Fitting a nanobody to McjB

The surface this nanobody covers is a largely hydrophobic patch of helices, strands and loops, dotted with charged side chains. It belongs to a bacterial protein containing the C-terminal domain of McjB, the microcin J25-processing protein.

Target sequence: MGPLRNVWRLPAADRALLFKTVLWLGATRFALWFLPLKVVRRLLARAARPTFGTRPTKERIAWAISVAQRVVPQATCLPQALVAEALLTRGGHPAELRIGVMKTARDRLLAHAWVESGGRIVVGERRALLRYTPLPPLPGARV

Starting nanobody: DVQLVESGGGLVQPGGSLRLSCAASESIKDTLLMAWYRQGPGEQRELVAVILANDKRIYADSVKGRFTISRDNAKNMVYLLMSNLRPEDTAVYYCNREMQLPWGQGTQVTVSS

Folding the sequences together gives this model.
């Protein structure tokens, strides 16, 4: 995979973020085969405690997920959104997991999950000609 | 395990109707999204109908006005009422909960032309 060929040229913080993201994404995708969404989300929330070390930006988190999803099989929008929510929370960023339905430019219907932070979509498909109907934001897994 | 069992498929003539059923092994009362997908011969699986937690119903344009999704939380059932069926509606139909894997076996709908 082309994105992983240059891992040794990344800053140490980006390498650590990328490897953690791959592990969390793989674990989340596996867990969603056996556990309800609510349970997986709560497990990720427990792992998402903020750290005292370097905190990645929203942009580095989005980058890490975009790379990781290429190497984790069947890491669809839902596992990506769940991991994004957890990583944003761990980094001290607001995170709102959204689930909704979108129409593509060719009027195909897609069910989709994405994450917003500070009113902007951080992870989950950029729309070109999409229209969507979102559910209200899910309550955060605080506490 | 979350399990969904699809039923109600069959052979029908063009213009006919069928009602598909999806039985869930666990409560669907608090689910955020229930959906029906279909996969025709040699095609990729496509989403045809969605019912959201607030009971909003959303349909693919190819089935809008002909298909109706509904749910009965007391019975843990989701339904797809298909009317005015066309040969292009021939597919295996799958029920899905909150975009989670794995898929069930589905139920075959065949519209003879």
């Amino acid at each position: 995979m082309g994105p992983l060929r240059n891992v040794w040229r990344l800053p140490a913080a980006d390498r650590a973020l990328l490897f953690k993201t791959v592990l969390w994404l793989g674990a989340t995708r596996f867990a969603l085969w056996f556990l309800p969404l609510k349970v997986v989300r709560r497990l990720l929330a427990r792992a998402a405690r903020p750290t005292f070390g370097t905190r990645p930006t929203k942009e580095r988190i989005a980058w890490a997920i975009s790379v990781a999803q290429r190497v984790v099989p069947q890491a669809t929008c839902l596992p990506q959104a769940l991991v994004a929510e957890a990583l944003l929370t761990r980094g001290g960023h607001p995170a709102e997991l959204r689930i909704g339905v979108m129409k593509t430019a060719r009027d195909r219907l897609l069910a989709h999950a994405w994450v917003e932070s500070g009113g902007r979509i951080v992870v989950g498909e950029r729309r070109a000609l999409l229209r969507y109907t979102p559910l209200p934001p899910l309550p955060g897994a605080r506490v | 395990d979350v399990q969904l069992v699809e039923s109600g498929g069959g052979l029908v003539q063009p213009g006919g109707s069928l009602r598909l059923s999806c039985a869930a092994s666990e409560s669907i009362k608090d689910t955020l999204l229930m959906a029906w997908y279909r996969q025709g011969p040699g095609e990729q699986r496509e989403l045809v109908a969605v019912i959201l937690a607030n009971d909003k119903r959303i349909y693919a344009d190819s089935v809008k006005g002909r298909f109706t999704i509904s749910r009965d939380n007391a019975k843990n059932m989701v339904y797809l009422l298909m009317s005015n069926l066309r040969p292009e509606d021939t597919a295996v139909y799958y029920c899905n909960r909150e975009m989670q894997l794995p898929w069930g076996q589905g139920t075959q709908v065949t519209v003879s032309s």

All structures and effects on binding here are computed, not measured. Numbering runs sequentially along each chain, without an antibody scheme. Each variant is made from the best design so far, the incumbent.

Problem: Is M99E, in the binder's CDR3 loop, likely to hurt the interaction?

Solution: Yes, predicted binding falls sharply, and the starting design stays. Binder M99 rests against I99, A111 and H112 on the target's strands. Glutamate probably pays heavily for bringing a charge into this mostly nonpolar spot, though the variant cannot be placed reliably enough to read its contacts.

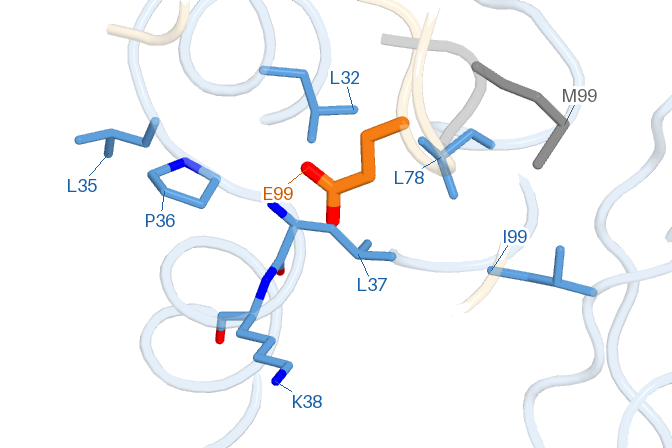
M99E laid onto the earlier pose near target L37, L78 and I99, with the old side chain gray, the new one orange and target residues blue. Throughout, dashed lines are the polar contacts of just the one model drawn; the text follows the consensus of the predictions, so the two can differ.

Problem: Does E98D, also in CDR3, give the target a stronger partner?

Solution: Yes, a stronger one is predicted, and it becomes the incumbent. Both side chains touch target L37. Aspartate keeps the charge and is one carbon shorter, so it may fit more comfortably, but the contacts do not explain the gain.

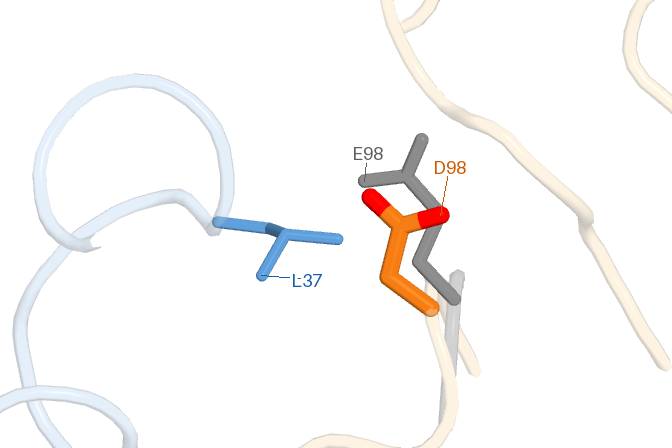
E98D beside target L37.

Problem: Does D30G/P102W raise binding?

Solution: It doesn't; modelled binding drops steeply, and both changes are discarded. In CDR1, glycine gives up the salt bridge from binder D30 to target K38. In CDR3, tryptophan meets target W33 as proline did. Binder L101 gains target R29, but binder Q100 loses its packing against target L32 and L37. The missing charge pair is a plausible cause, though neither change is isolated.

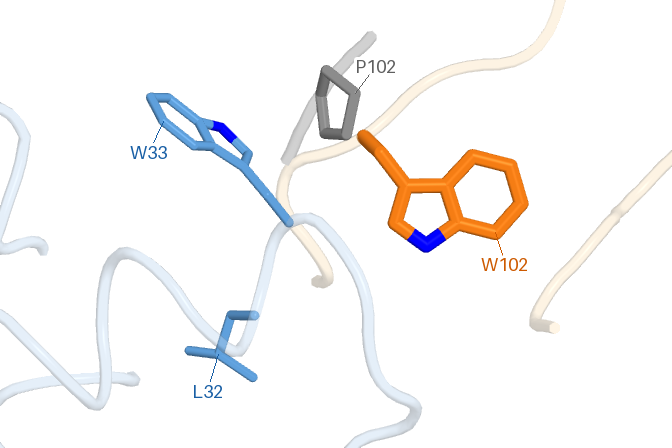
P102W with target L32 and W33.

Problem: Is the effect of L32M/P102V on affinity positive, negative or null?

Solution: About null in the prediction, so the incumbent stays. Methionine in CDR1 keeps leucine's contacts with target L37, I99 and L138 and adds L135, while valine still meets target W33. Nearby, binder L101 trades target W33 for R29, and binder M99 loses target L78. These nonpolar swaps seem to rearrange the packing without improving it.

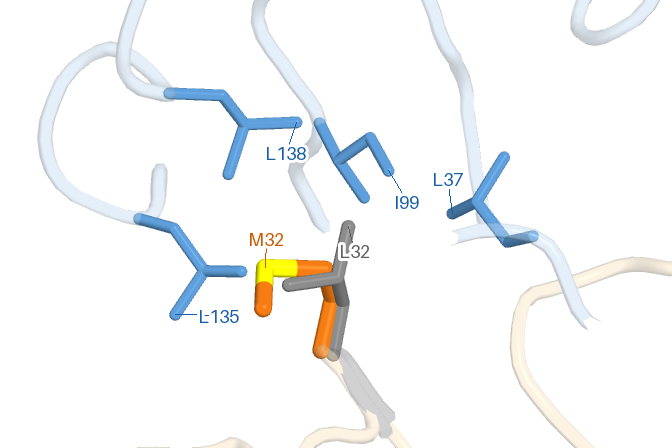
L32M among target L37, I99, L135 and L138.

Problem: Is L52F/P102R likely to weaken the interaction?

Solution: No, it is predicted to help, and both changes carry forward. Phenylalanine in CDR2 keeps target L135 and also reaches V101, perhaps filling the space between them better than leucine. Arginine takes over proline's contact with target W33. Binder V2, E26 and D30 gain packing against target F34, P36 and K38 respectively, although binder M99 and L101 lose some. Either change could be responsible.

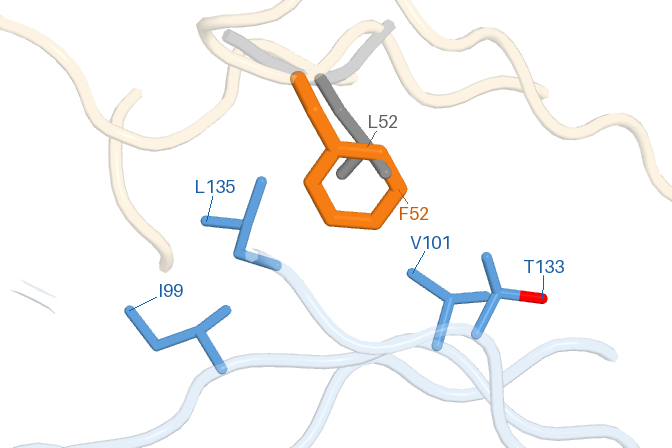
L52F with target I99, V101, T133 and L135.

Problem: Does D30L/N54Y make a stronger partner than the incumbent?

Solution: No, a much weaker one is predicted, and it is dropped. In CDR2, asparagine only grazes target P136, whereas tyrosine lies against L135 and P136 and hydrogen bonds to the P134 backbone. Leucine, however, cannot keep the salt bridge to target K38, and binder V2 and E26 lose contacts too. The losses appear to outweigh whatever tyrosine adds.

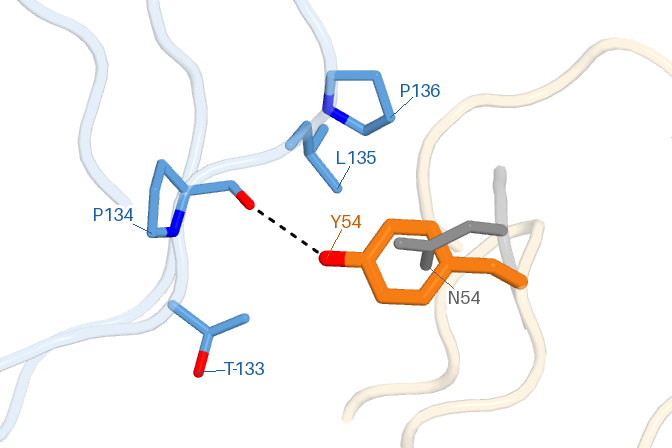
N54Y beside target T133, P134, L135 and P136.

Problem: Does L101E, in CDR3, raise binding?

Solution: It doesn't; it lowers predicted binding, and the incumbent holds. Leucine leans on target R29 and T76, while glutamate only brushes W33 and T76. Binder V2 and E26 also lose packing. An acid might seem a natural partner for target R29, but no salt bridge appears, suggesting that nonpolar contact matters more here.

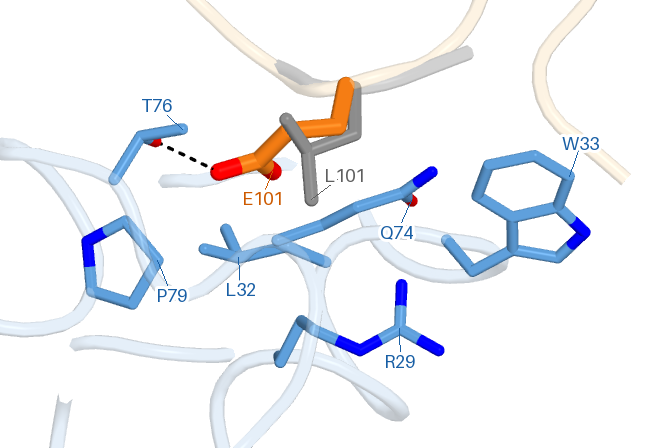
L101E near target R29, W33 and T76.

Problem: Is the effect of K56Q/R102M positive, negative or null?

Solution: Strongly negative for computed affinity, so neither change is kept. Binder K56 in CDR2 lies against target T133, which glutamine hardly reaches. Methionine keeps arginine's contact with target W33, but the packing gained earlier by binder V2, E26 and D30 disappears. Each change removes a positive charge, and their effects cannot be separated.

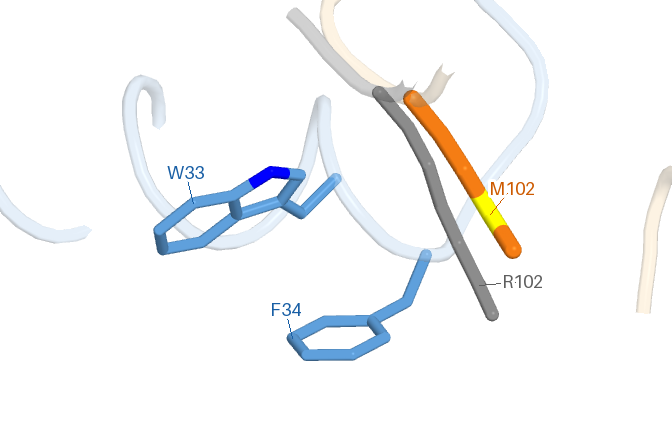
R102M beside target W33 and F34.

Problem: Is L32T/I58M likely to hurt the interaction?

Solution: Yes, it is predicted to hurt, and the variant is set aside. Threonine, smaller and more polar than leucine, keeps target I99 but loses L37 and L138. In CDR2, isoleucine spans target V101, L109 and T133, while methionine holds only V101. Binder V2, E26 and D30 lose packing as well. Thinner coverage of the hydrophobic surface is a likely explanation.

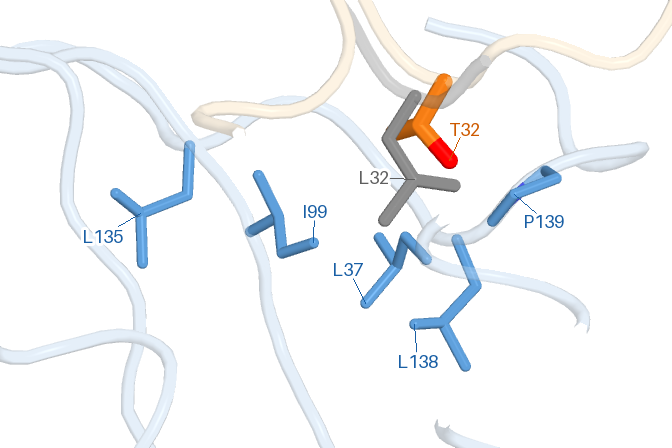
L32T near target L37, I99, L135 and L138.

Problem: Does L32V/L101P give the target a stronger partner?

Solution: Yes, the modelled interaction is stronger, and this is the new incumbent. Valine gives up target L37 but retains I99 and L138, so the L37 contact seems dispensable here. Proline keeps target R29 and exchanges T76 for the helix residues L32 and W33. Its ring may also steady CDR3, though the gain belongs to the pair.

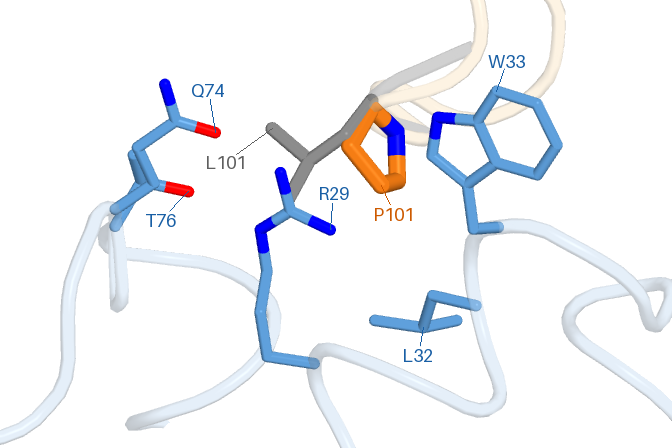
L101P with target R29, L32, W33 and T76.

Problem: Does L33F/F52Y raise binding?

Solution: It doesn't; predicted binding is about flat, and the incumbent remains. Binder L33 in CDR1 scarcely reaches target I99, while phenylalanine settles against I99 and V101. Tyrosine preserves the contacts with target V101 and L135 and adds a hydrogen bond to the V101 backbone. That bond may only repay the cost of taking a hydroxyl out of water, and why the extra packing brings nothing is unclear.

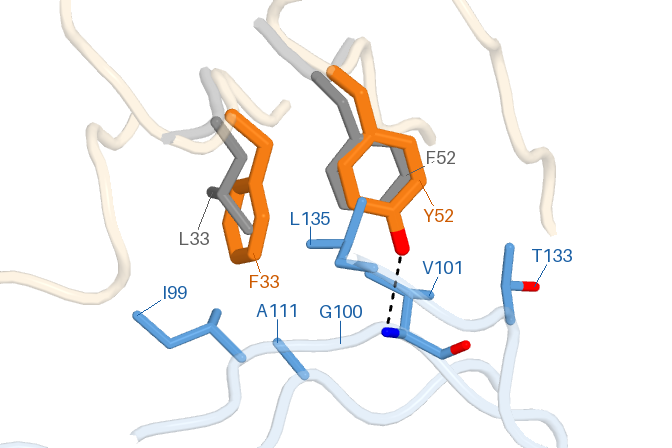
F52Y and L33F near target I99, V101 and L135.

Problem: Is the effect of E26S on affinity positive, negative or null?

Solution: Essentially null, as computed, so glutamate stays. This CDR1 residue rests on target P36, which the shorter serine only skims. That contact apparently contributes little, so its loss in earlier variants is unlikely to explain their decline.

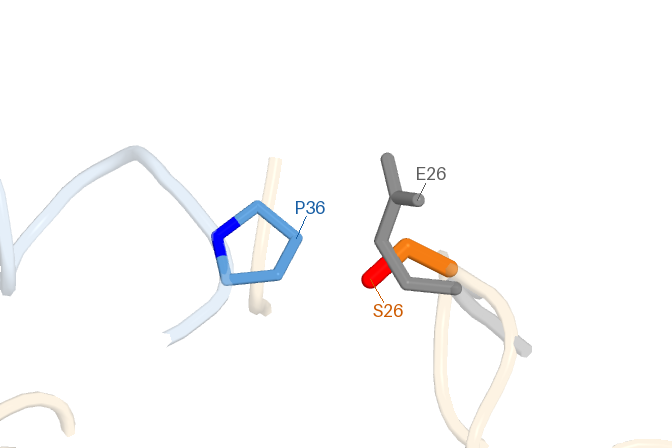
E26S beside target P36.

Problem: Is D98E/Q100R likely to harm the interaction?

Solution: Yes, weaker binding is expected, and both changes are rejected. Binder Q100 hydrogen bonds to the backbone of target L32, L35 and L37 while nestling against L32, P36 and L37. Arginine bonds to L32, W33 and L35 but loses that packing, and binder V2 and E26 shed contacts. Glutamate still touches target L37 and adds a backbone bond there. Glutamine may fit this turn better, but the variant also undoes the favorable E98D.

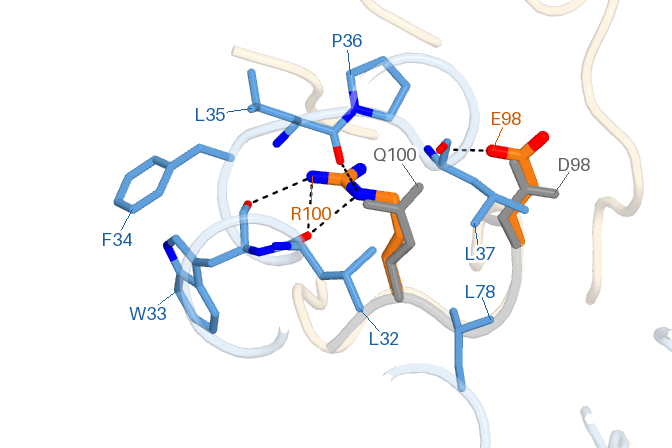
Q100R and D98E with target L32, W33, L35, P36 and L37.

Problem: Does I58V/M99L make a stronger partner than the incumbent?

Solution: No, an equivalent one is predicted, and it is not adopted. Valine keeps target V101 and L109 but loses T133. Leucine retains methionine's contacts with target A111 and H112 and adds L78 and A113. Binder L33 gains target I99, while binder P101 loses target W33. Compared with M99E, this suggests that position 99 accepts another shape if it stays hydrophobic.

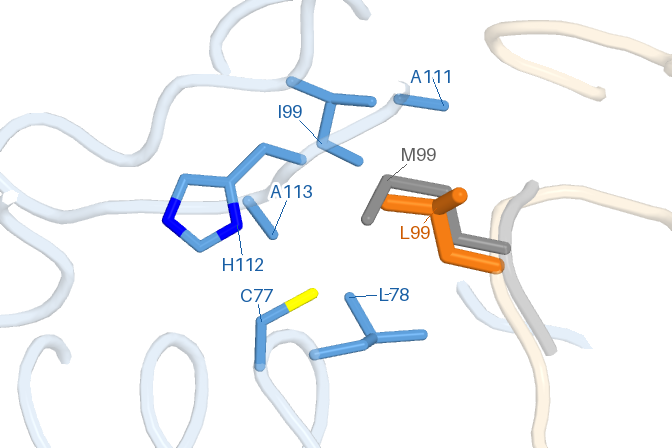
M99L among target L78, A111, H112 and A113.

Problem: Does D30K/R102L raise binding?

Solution: It doesn't; computed binding falls, and the incumbent stands. Lysine replaces the acidic partner of target K38 with a like charge and finds no lasting contact. Binder R102 both lies against target W33 and hydrogen bonds to its backbone, whereas leucine merely grazes it. Either loss could matter, and binder V2 and E26 again lose packing.

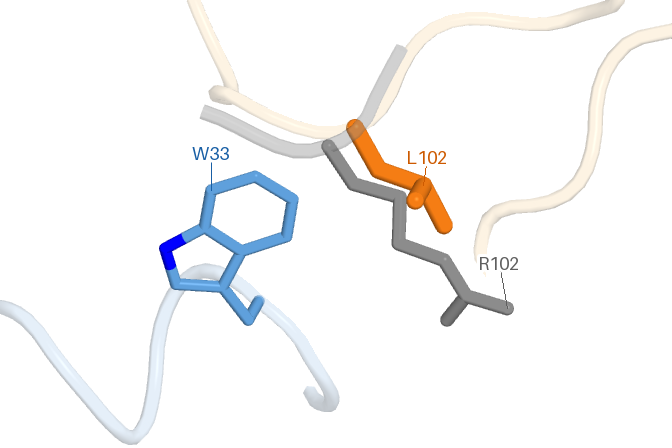
R102L beside target W33.

Problem: Is the effect of I58F positive, negative or null?

Solution: Null for predicted affinity, or close to it, so isoleucine stays. Phenylalanine covers the same target residues, V101, L109 and T133, while binder A60 in the framework loses its contact with L109. There seems to be room for a ring but no reward for it.

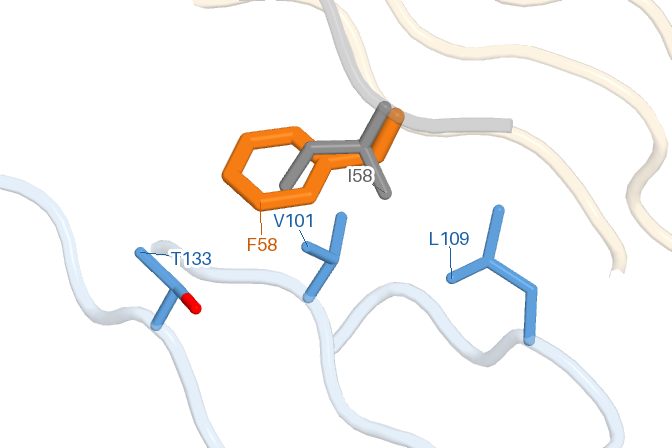
I58F with target V101, L109 and T133.

The best design overall carries L32V/L52F/E98D/L101P/P102R. It is predicted to bind far better than the start, with a confidently modelled interface.

Final sequence: DVQLVESGGGLVQPGGSLRLSCAASESIKDTVLMAWYRQGPGEQRELVAVIFANDKRIYADSVKGRFTISRDNAKNMVYLLMSNLRPEDTAVYYCNRDMQPRWGQGTQVTVSS

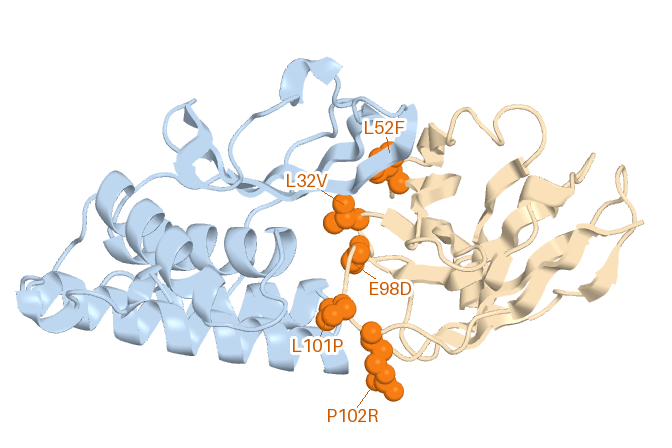
The final complex, with the target pale blue, the binder pale orange and side chains that differ from the start as orange spheres.

Over the target's strands and the loop bearing L135 and L138, the predictions favor hydrophobic side chains: binder V32, F52, I58 and M99. Several nonpolar alternatives are tolerated, but extra bulk or extra contacts do not reliably help. Along the target stretch from R29 to K38, they favor a CDR3 with a short acid at 98, glutamine bonding to the target backbone at 100, proline at 101 and arginine at 102 against target W33. They also favor keeping binder D30 opposite target K38, since every variant that replaces it fares worse, though always alongside another change.

The clearest thing to avoid, judging from single changes, is glutamate at binder position 99 or 101. Paired changes argue more tentatively against losing the D30 salt bridge, replacing binder K56, Q100 or R102, and thinning the hydrophobic contacts at binder positions 32 and 58.